User: Which surface of the target, a nuclear transport factor 2 family protein from Alteromonadaceae, does this 88-residue minibinder cover?
Target: MIDRPVTLPTQLNALVSKSLNLCELMLPVCDVFYPFAAIYENGRIGCIFADESGTKKRESQLIEQLQWRIIDTTTDTNSYSVLVYAAAVNTQDSKTVDAIAIATTTPNHEERLILYPYYRVDGKVVISPPIDTVTR
Starting binder: NELEKLIEFSLKLIKEFSNLDIKEIAKKVIKEVKKKLKKEGLKKYKRIVIFFILTVLVVLFDDDDDFGNFGENEFYFEFEFNGKKFKF

A model of the two together, with the target as the first chain:
Amino acid sequence: MIDRPVTLPTQLNALVSKSLNLCELMLPVCDVFYPFAAIYENGRIGCIFADESGTKKRESQLIEQLQWRIIDTTTDTNSYSVLVYAAAVNTQDSKTVDAIAIATTTPNHEERLILYPYYRVDGKVVISPPIDTVTR
Amino acid sequence: NELEKLIEFSLKLIKEFSNLDIKEIAKKVIKEVKKKLKKEGLKKYKRIVIFFILTVLVVLFDDDDDFGNFGENEFYFEFEFNGKKFKF
Repeated sequence: MIDRPVTLPTQLNALVSKSLNLCELMLPVCDVFYPFAAIYENGRIGCIFADESGTKKRESQLIEQLQWRIIDTTTDTNSYSVLVYAAAVNTQDSKTVDAIAIATTTPNHEERLILYPYYRVDGKVVISPPIDTVTR
Repeated sequence: NELEKLIEFSLKLIKEFSNLDIKEIAKKVIKEVKKKLKKEGLKKYKRIVIFFILTVLVVLFDDDDDFGNFGENEFYFEFEFNGKKFKF
């Protein structure tokens, strides 16, 4: 029996793809991966960057801020969002690998967390396929 | 108002270099913006302006998404700086 893969809605897939392209451009030129959000709602595409201030904030505070911004910004039941932040995944060798975390939300309030490992080669960022179901 | 002028400057540069590959546009625009930030003592805006530039490039130059008629979508960018919200 062939299992049917879980696919993302078209709008969400586009948000994820755009977010990964942004990360691919950002990681080589930025020392710090700052969390951001992207929203698609009724023909509007928004990008929301976390608070940029002189006072250092923990990543968890920035993520929480973005979660609230997504809630405050979305006013329609037909919205898609992604929240993007730095993460790490453990390999079988107990080593950690840098990853991009993308937390998605659909109009049905279905939530997913997708992890994209990445690595650097010759000053260039290479993003790996997402980590799937194995981490249940 | 200083941030708005930086945004306008960045957009003009993106348009000026628009015949180049997206990564080359990013390199050239970021280089010129960094020079301007240093000259005018506005380094505090560095990260947000760079992030804005890269976001615009992704929105304008990445044609392989499934949003359909991409030019019909309204785009906005917002952030907070020292507790104040900005929206473009």

Reply: It covers a target helix bearing K18, L22 and L25, and pairs its own first strand with the target strand running through I45, C47 and F49. All structures and binding outcomes here are computed, not measured.

User: Taking the starting binder as the parent sequence, and before I put K23D, F77E and K85Q on the order sheet, do they help or hurt?

Reply: Predicted binding suffers badly, and no reliable complex emerges. In the parent, helical K23 touches target L25, strand residue F77 rests on target C47 and F49, and K85 sits near target R69. Putting a charge against the greasy F49 is a plausible culprit, though no swap is isolated.

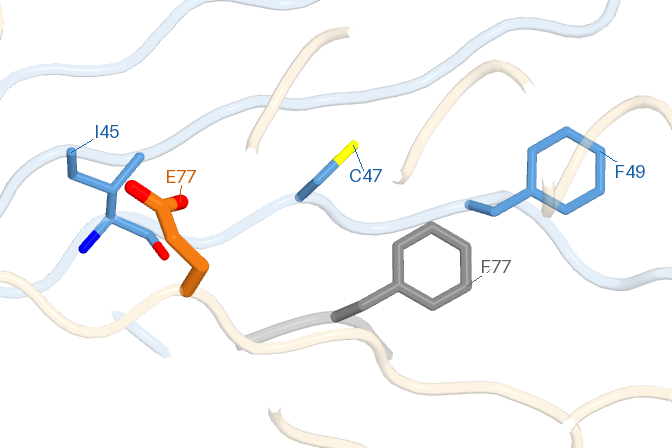
F77E is overlaid on the parent pose near target I45, C47 and F49, with the old side chain gray, the new orange and target residues blue. Here and below, any dashes link polar atoms that lie close in one sampled model; some don't hold up in repeat predictions, and the text doesn't count them.

User: Explain what I22L with F81Y does.

Reply: It leaves predicted binding about unchanged, so the parent stays. In the binder's second helix, L22 only grazes target L25, which I22 packs against. At the first strand's end, Y81 meets target S53, whereas F81 meets E52. These edge positions seem to tolerate similar side chains.

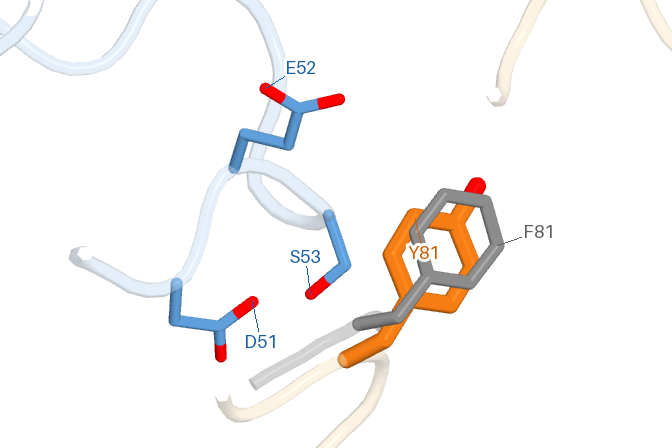
F81Y is shown with target D51, E52 and S53.

User: How does the F51N, E80D variant fare against the parent sequence?

Reply: It fares better in the prediction and becomes the parent. F51, in the third helix, touches target L22, M26, F36, C47 and F49, while N51 keeps only F49. Strand residue E80 lies near the like-charged target D51; the shorter D80 gives up hydrogen bonds to target E52 and Q65 but forms a salt bridge with R69. Better charge pairing may outweigh the lost packing, but neither swap can be credited alone.

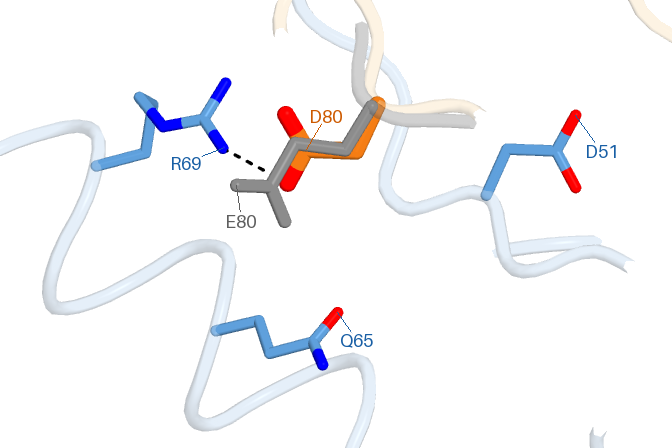
E80D is shown with target D51, Q65 and R69.

User: What happens if we go with Y76K and E78R?

Reply: Predicted binding gets much weaker, and the pose shifts. Y76 lies over target R44, I45 and G46 and pairs its backbone with I45 and C47; K76 makes only glancing contact. R78 trades E78's salt bridge with target R69 for one with E41, and loses backbone pairing with F49. Added positive charge near the target's arginines probably unsettles the strand.

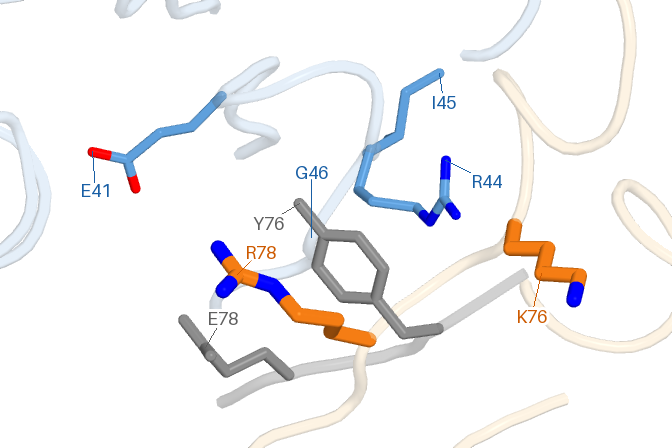
E78R and Y76K are shown with target E41, R44, I45 and G46, with the parent overlaid on the new pose.

User: Does V58L with K85R improve binding, or is it a liability?

Reply: It is a large predicted liability. In the third helix, L58 touches the same target K18, N21 and L22 as V58. On the second strand, R85 moves closer to target R69 than K85 but gains a salt bridge with D72. These contacts don't explain the drop, though leucine may fit the site less well.

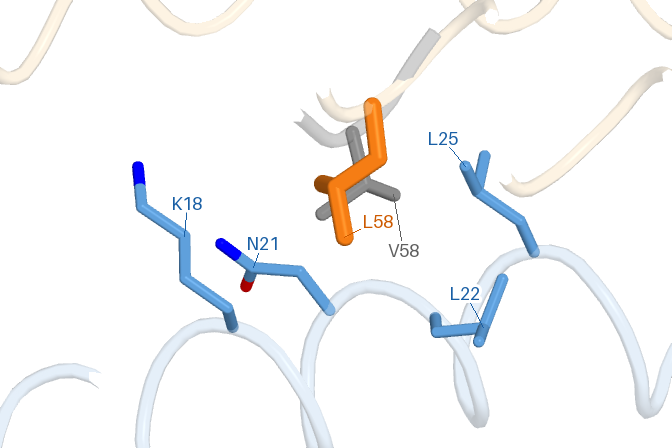
V58L is shown with target K18, N21, L22 and L25.

User: Quick check on R47E, N51S and F70D: gain, loss or wash?

Reply: A large predicted loss. Helical R47 rests on target Y34, whereas E47 moves to C30 and the like-charged D31. S51 keeps N51's contact with target F49. Loop residue F70 covers target A14, K18, Y40 and I45, while D70 holds no lasting contact. The charge reversal may contribute, but the effects can't be separated.

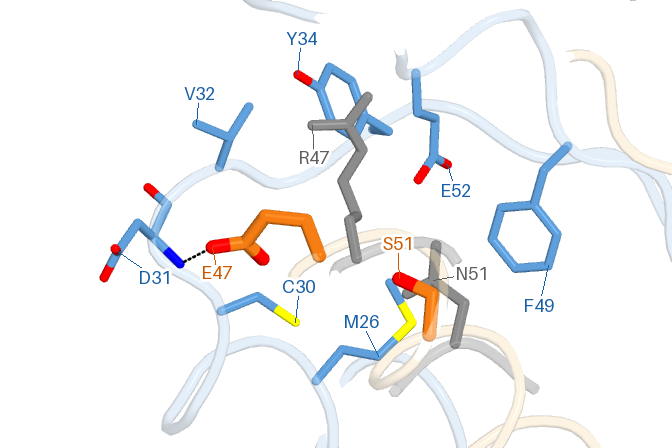
R47E and N51S are shown with target residues including C30, D31, Y34 and F49.

User: Before I order F75I with F77S, does it help or hurt?

Reply: Predicted binding suffers greatly. F75 and F77, on the pairing strand, cover target I45 and F49 respectively. I75 hardly reaches I45, and S77 leaves F49 and just brushes C47. The likely cost is lost hydrophobic cover over the target strand.

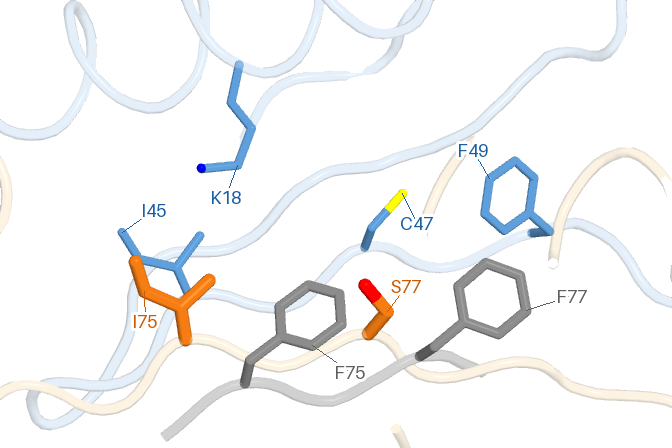
F77S and F75I are shown with target K18, I45, C47 and F49.

User: Explain what L54I with K87D does.

Reply: It severely impairs predicted binding, leaving no dependable pose. Helical L54 nestles against target L25 and M26, and isoleucine's branching near the backbone may spoil that fit. K87, on the second strand, is near target R44, so aspartate looks sensible there on charge alone, but its own effect is unknown.

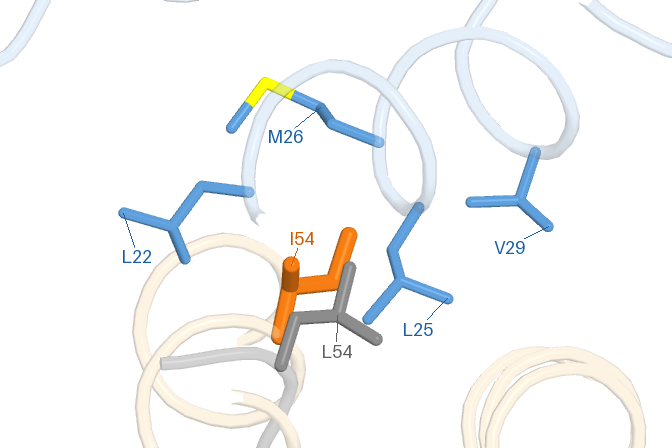
L54I is shown with target L22, L25, M26 and V29.

User: How does L54W with V58I compare with the parent sequence?

Reply: It fares far worse in the prediction, with no trustworthy complex. L54 and V58 sit a helical turn apart, facing target L25 and M26, and K18, N21 and L22, respectively. Both replacements are hydrophobic but larger, suggesting that shape matters where these helices meet.

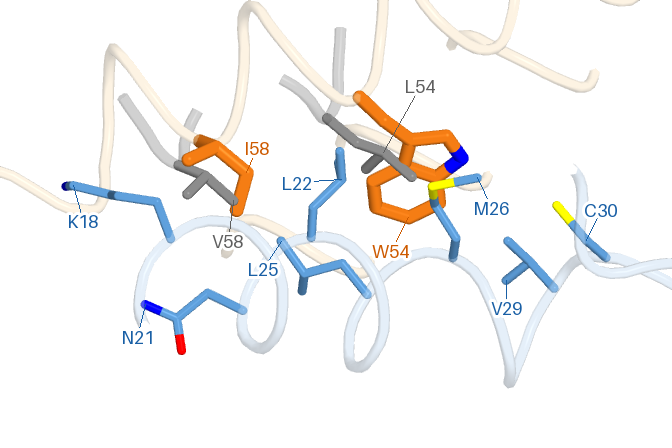
V58I and L54W are shown with target residues including K18, L22, L25 and M26.

User: What happens with D63P, F70Q and F77I?

Reply: Predicted binding improves, and all three carry forward. Loop position 63 has no lasting target contact before or after. Q70 gives up F70's packing, but the binder's D62 and D65 gain contacts with target K18, and F67 with L15, so the loop may settle differently. I77 stays on target F49, consistent with that position wanting a hydrophobe rather than specifically a ring.

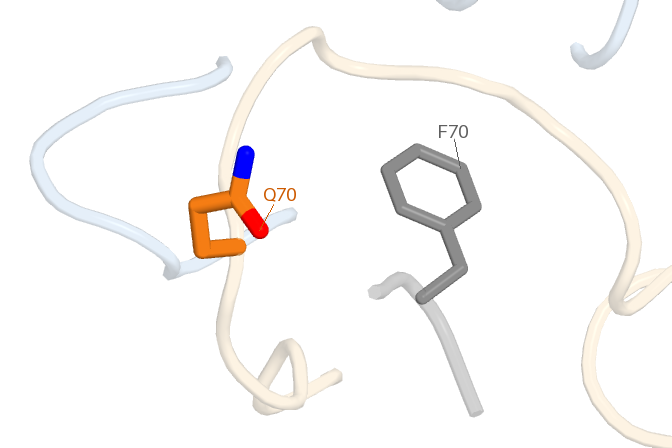
F70Q is shown with the parent overlaid on the new pose and no target residue close enough to draw.

User: Is T55A with K85R an improvement or a liability?

Reply: It improves predicted binding and becomes the parent. In the third helix, T55 touches target C47, whereas A55 touches F49, and the binder's I48 regains F49 too. A smaller side chain may let the helix sit closer. R85 packs against target R69 despite their like charges. Its presence here makes V58L the likelier problem in the earlier pairing, although the parents differ.

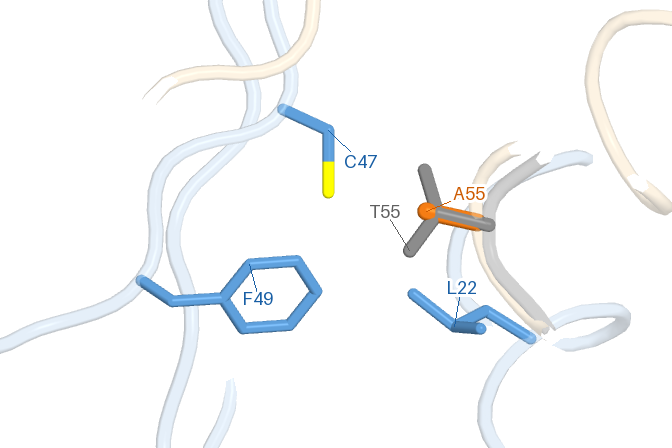
T55A is shown with target L22, C47 and F49.

User: R47K with F79Y: gain, loss or wash?

Reply: A predicted loss. K47 preserves R47's packing on target Y34 and its salt bridge with E52. On the strand, Y79 barely reaches target F49, which F79 packs against, and the binder's I48 loses F49 as well. The added hydroxyl may disturb this hydrophobic cluster.

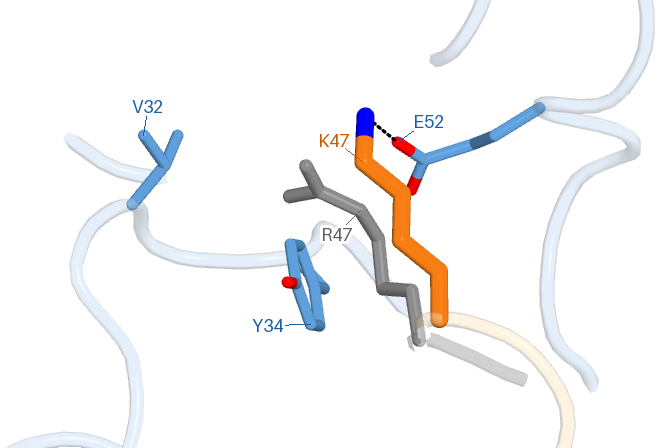
R47K is shown with target V32, Y34 and E52.

User: Before I order N51S with E74L, does it help or hurt?

Reply: Predicted binding suffers heavily. S51 still touches target F49, as N51 does. At the start of the pairing strand, L74 loses E74's salt bridge with target R44 and its backbone bond to G43. That suggests a loosened anchor, but N51S appears in both this and an earlier large loss, so it may share the blame.

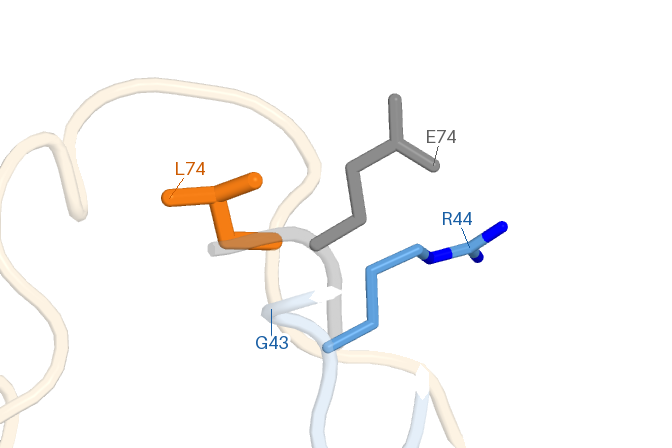
E74L is shown with target G43 and R44.

User: Explain what F79Y with N82A does.

Reply: It impairs predicted binding. Loop residue A82 keeps N82's backbone bonds to target D51 and S53 but loses the side-chain bond to S53. Y79 again draws back from target F49, and the binder's I48 loses that contact too. The repetition points toward F79Y, without isolating it.

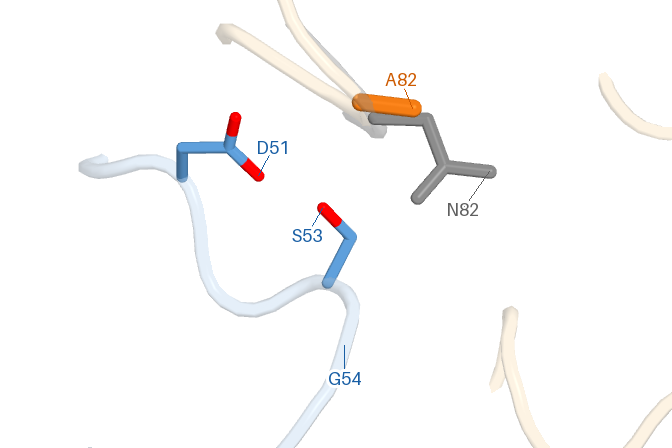
N82A is shown with target D51, S53 and G54.

User: How does the A55E, L57P variant fare?

Reply: It fares far worse than the parent sequence, with no credible predicted complex. A55 sits against target F49, where a charged glutamate probably fits poorly. L57 only skims target L25, but proline could kink the binder's third helix. Either might be enough.

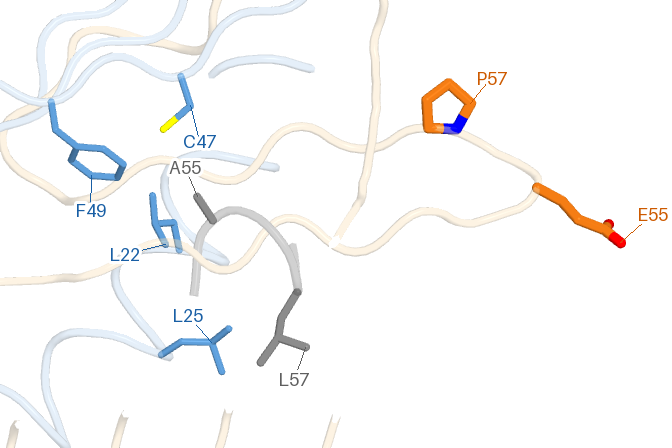
A55E and L57P are overlaid on the parent pose near target L22, L25, C47 and F49.

User: What happens if we go with I30M and V58W?

Reply: Predicted binding gets much weaker. In the second helix, M30 touches target V29 just as I30 does. W58 keeps V58's target K18 and L22, loses N21, and reaches I45, G46 and C47. Meanwhile the binder's I48 and I77 lose target F49, and L54 loses L25. The large ring probably wedges the surfaces apart despite its extra contacts.

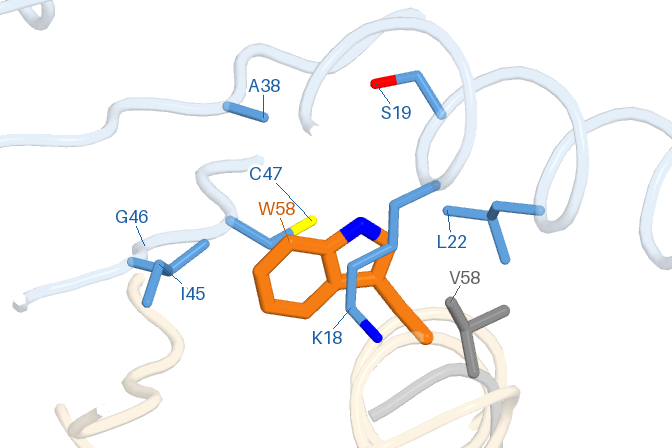
V58W is shown with target residues including K18, L22, I45 and C47.

User: Which design is best overall, and what does this target want?

Reply: The best carries F51N, T55A, D63P, F70Q, F77I, E80D and K85R, and is predicted to bind far better than the start.
Final binder: NELEKLIEFSLKLIKEFSNLDIKEIAKKVIKEVKKKLKKEGLKKYKRIVINFILAVLVVLFDPDDDFGNQGENEFYIEFDFNGKRFKF

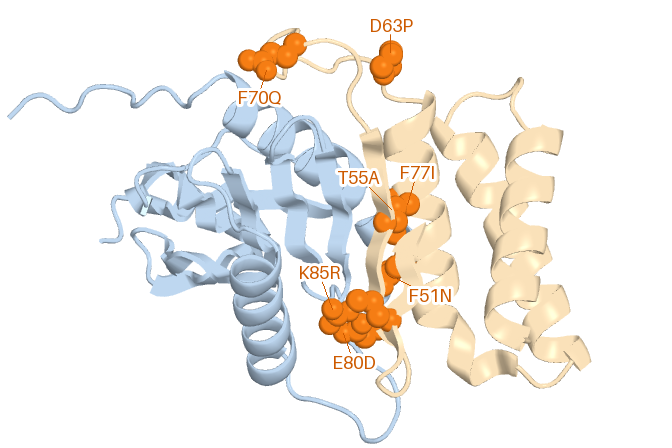
The final complex shows the target in pale blue, the binder in pale orange and the changed side chains as orange spheres.

The predictions favor a binder strand paired with target G43 to F49, with acidic E74 and E78 facing target R44 and R69, and Y76 lying over the target strand. They favor hydrophobic cover for target I45 from the binder's F67 and F75, and for target F49 from I48, I77 and F79, with a small A55 and N51 alongside. Against the target helix, they favor L54 and V58 as they are, with the binder's D62 and D65 near target K18 and a positive residue at 47 near target E52.

They disfavor bulkier side chains at binder position 58, reshaping 54, polar replacements at 77 and 79, charge at 55, proline in the third helix and losing the strand's acidic anchors. Because every variant combines swaps, each of these single-position preferences is an inference.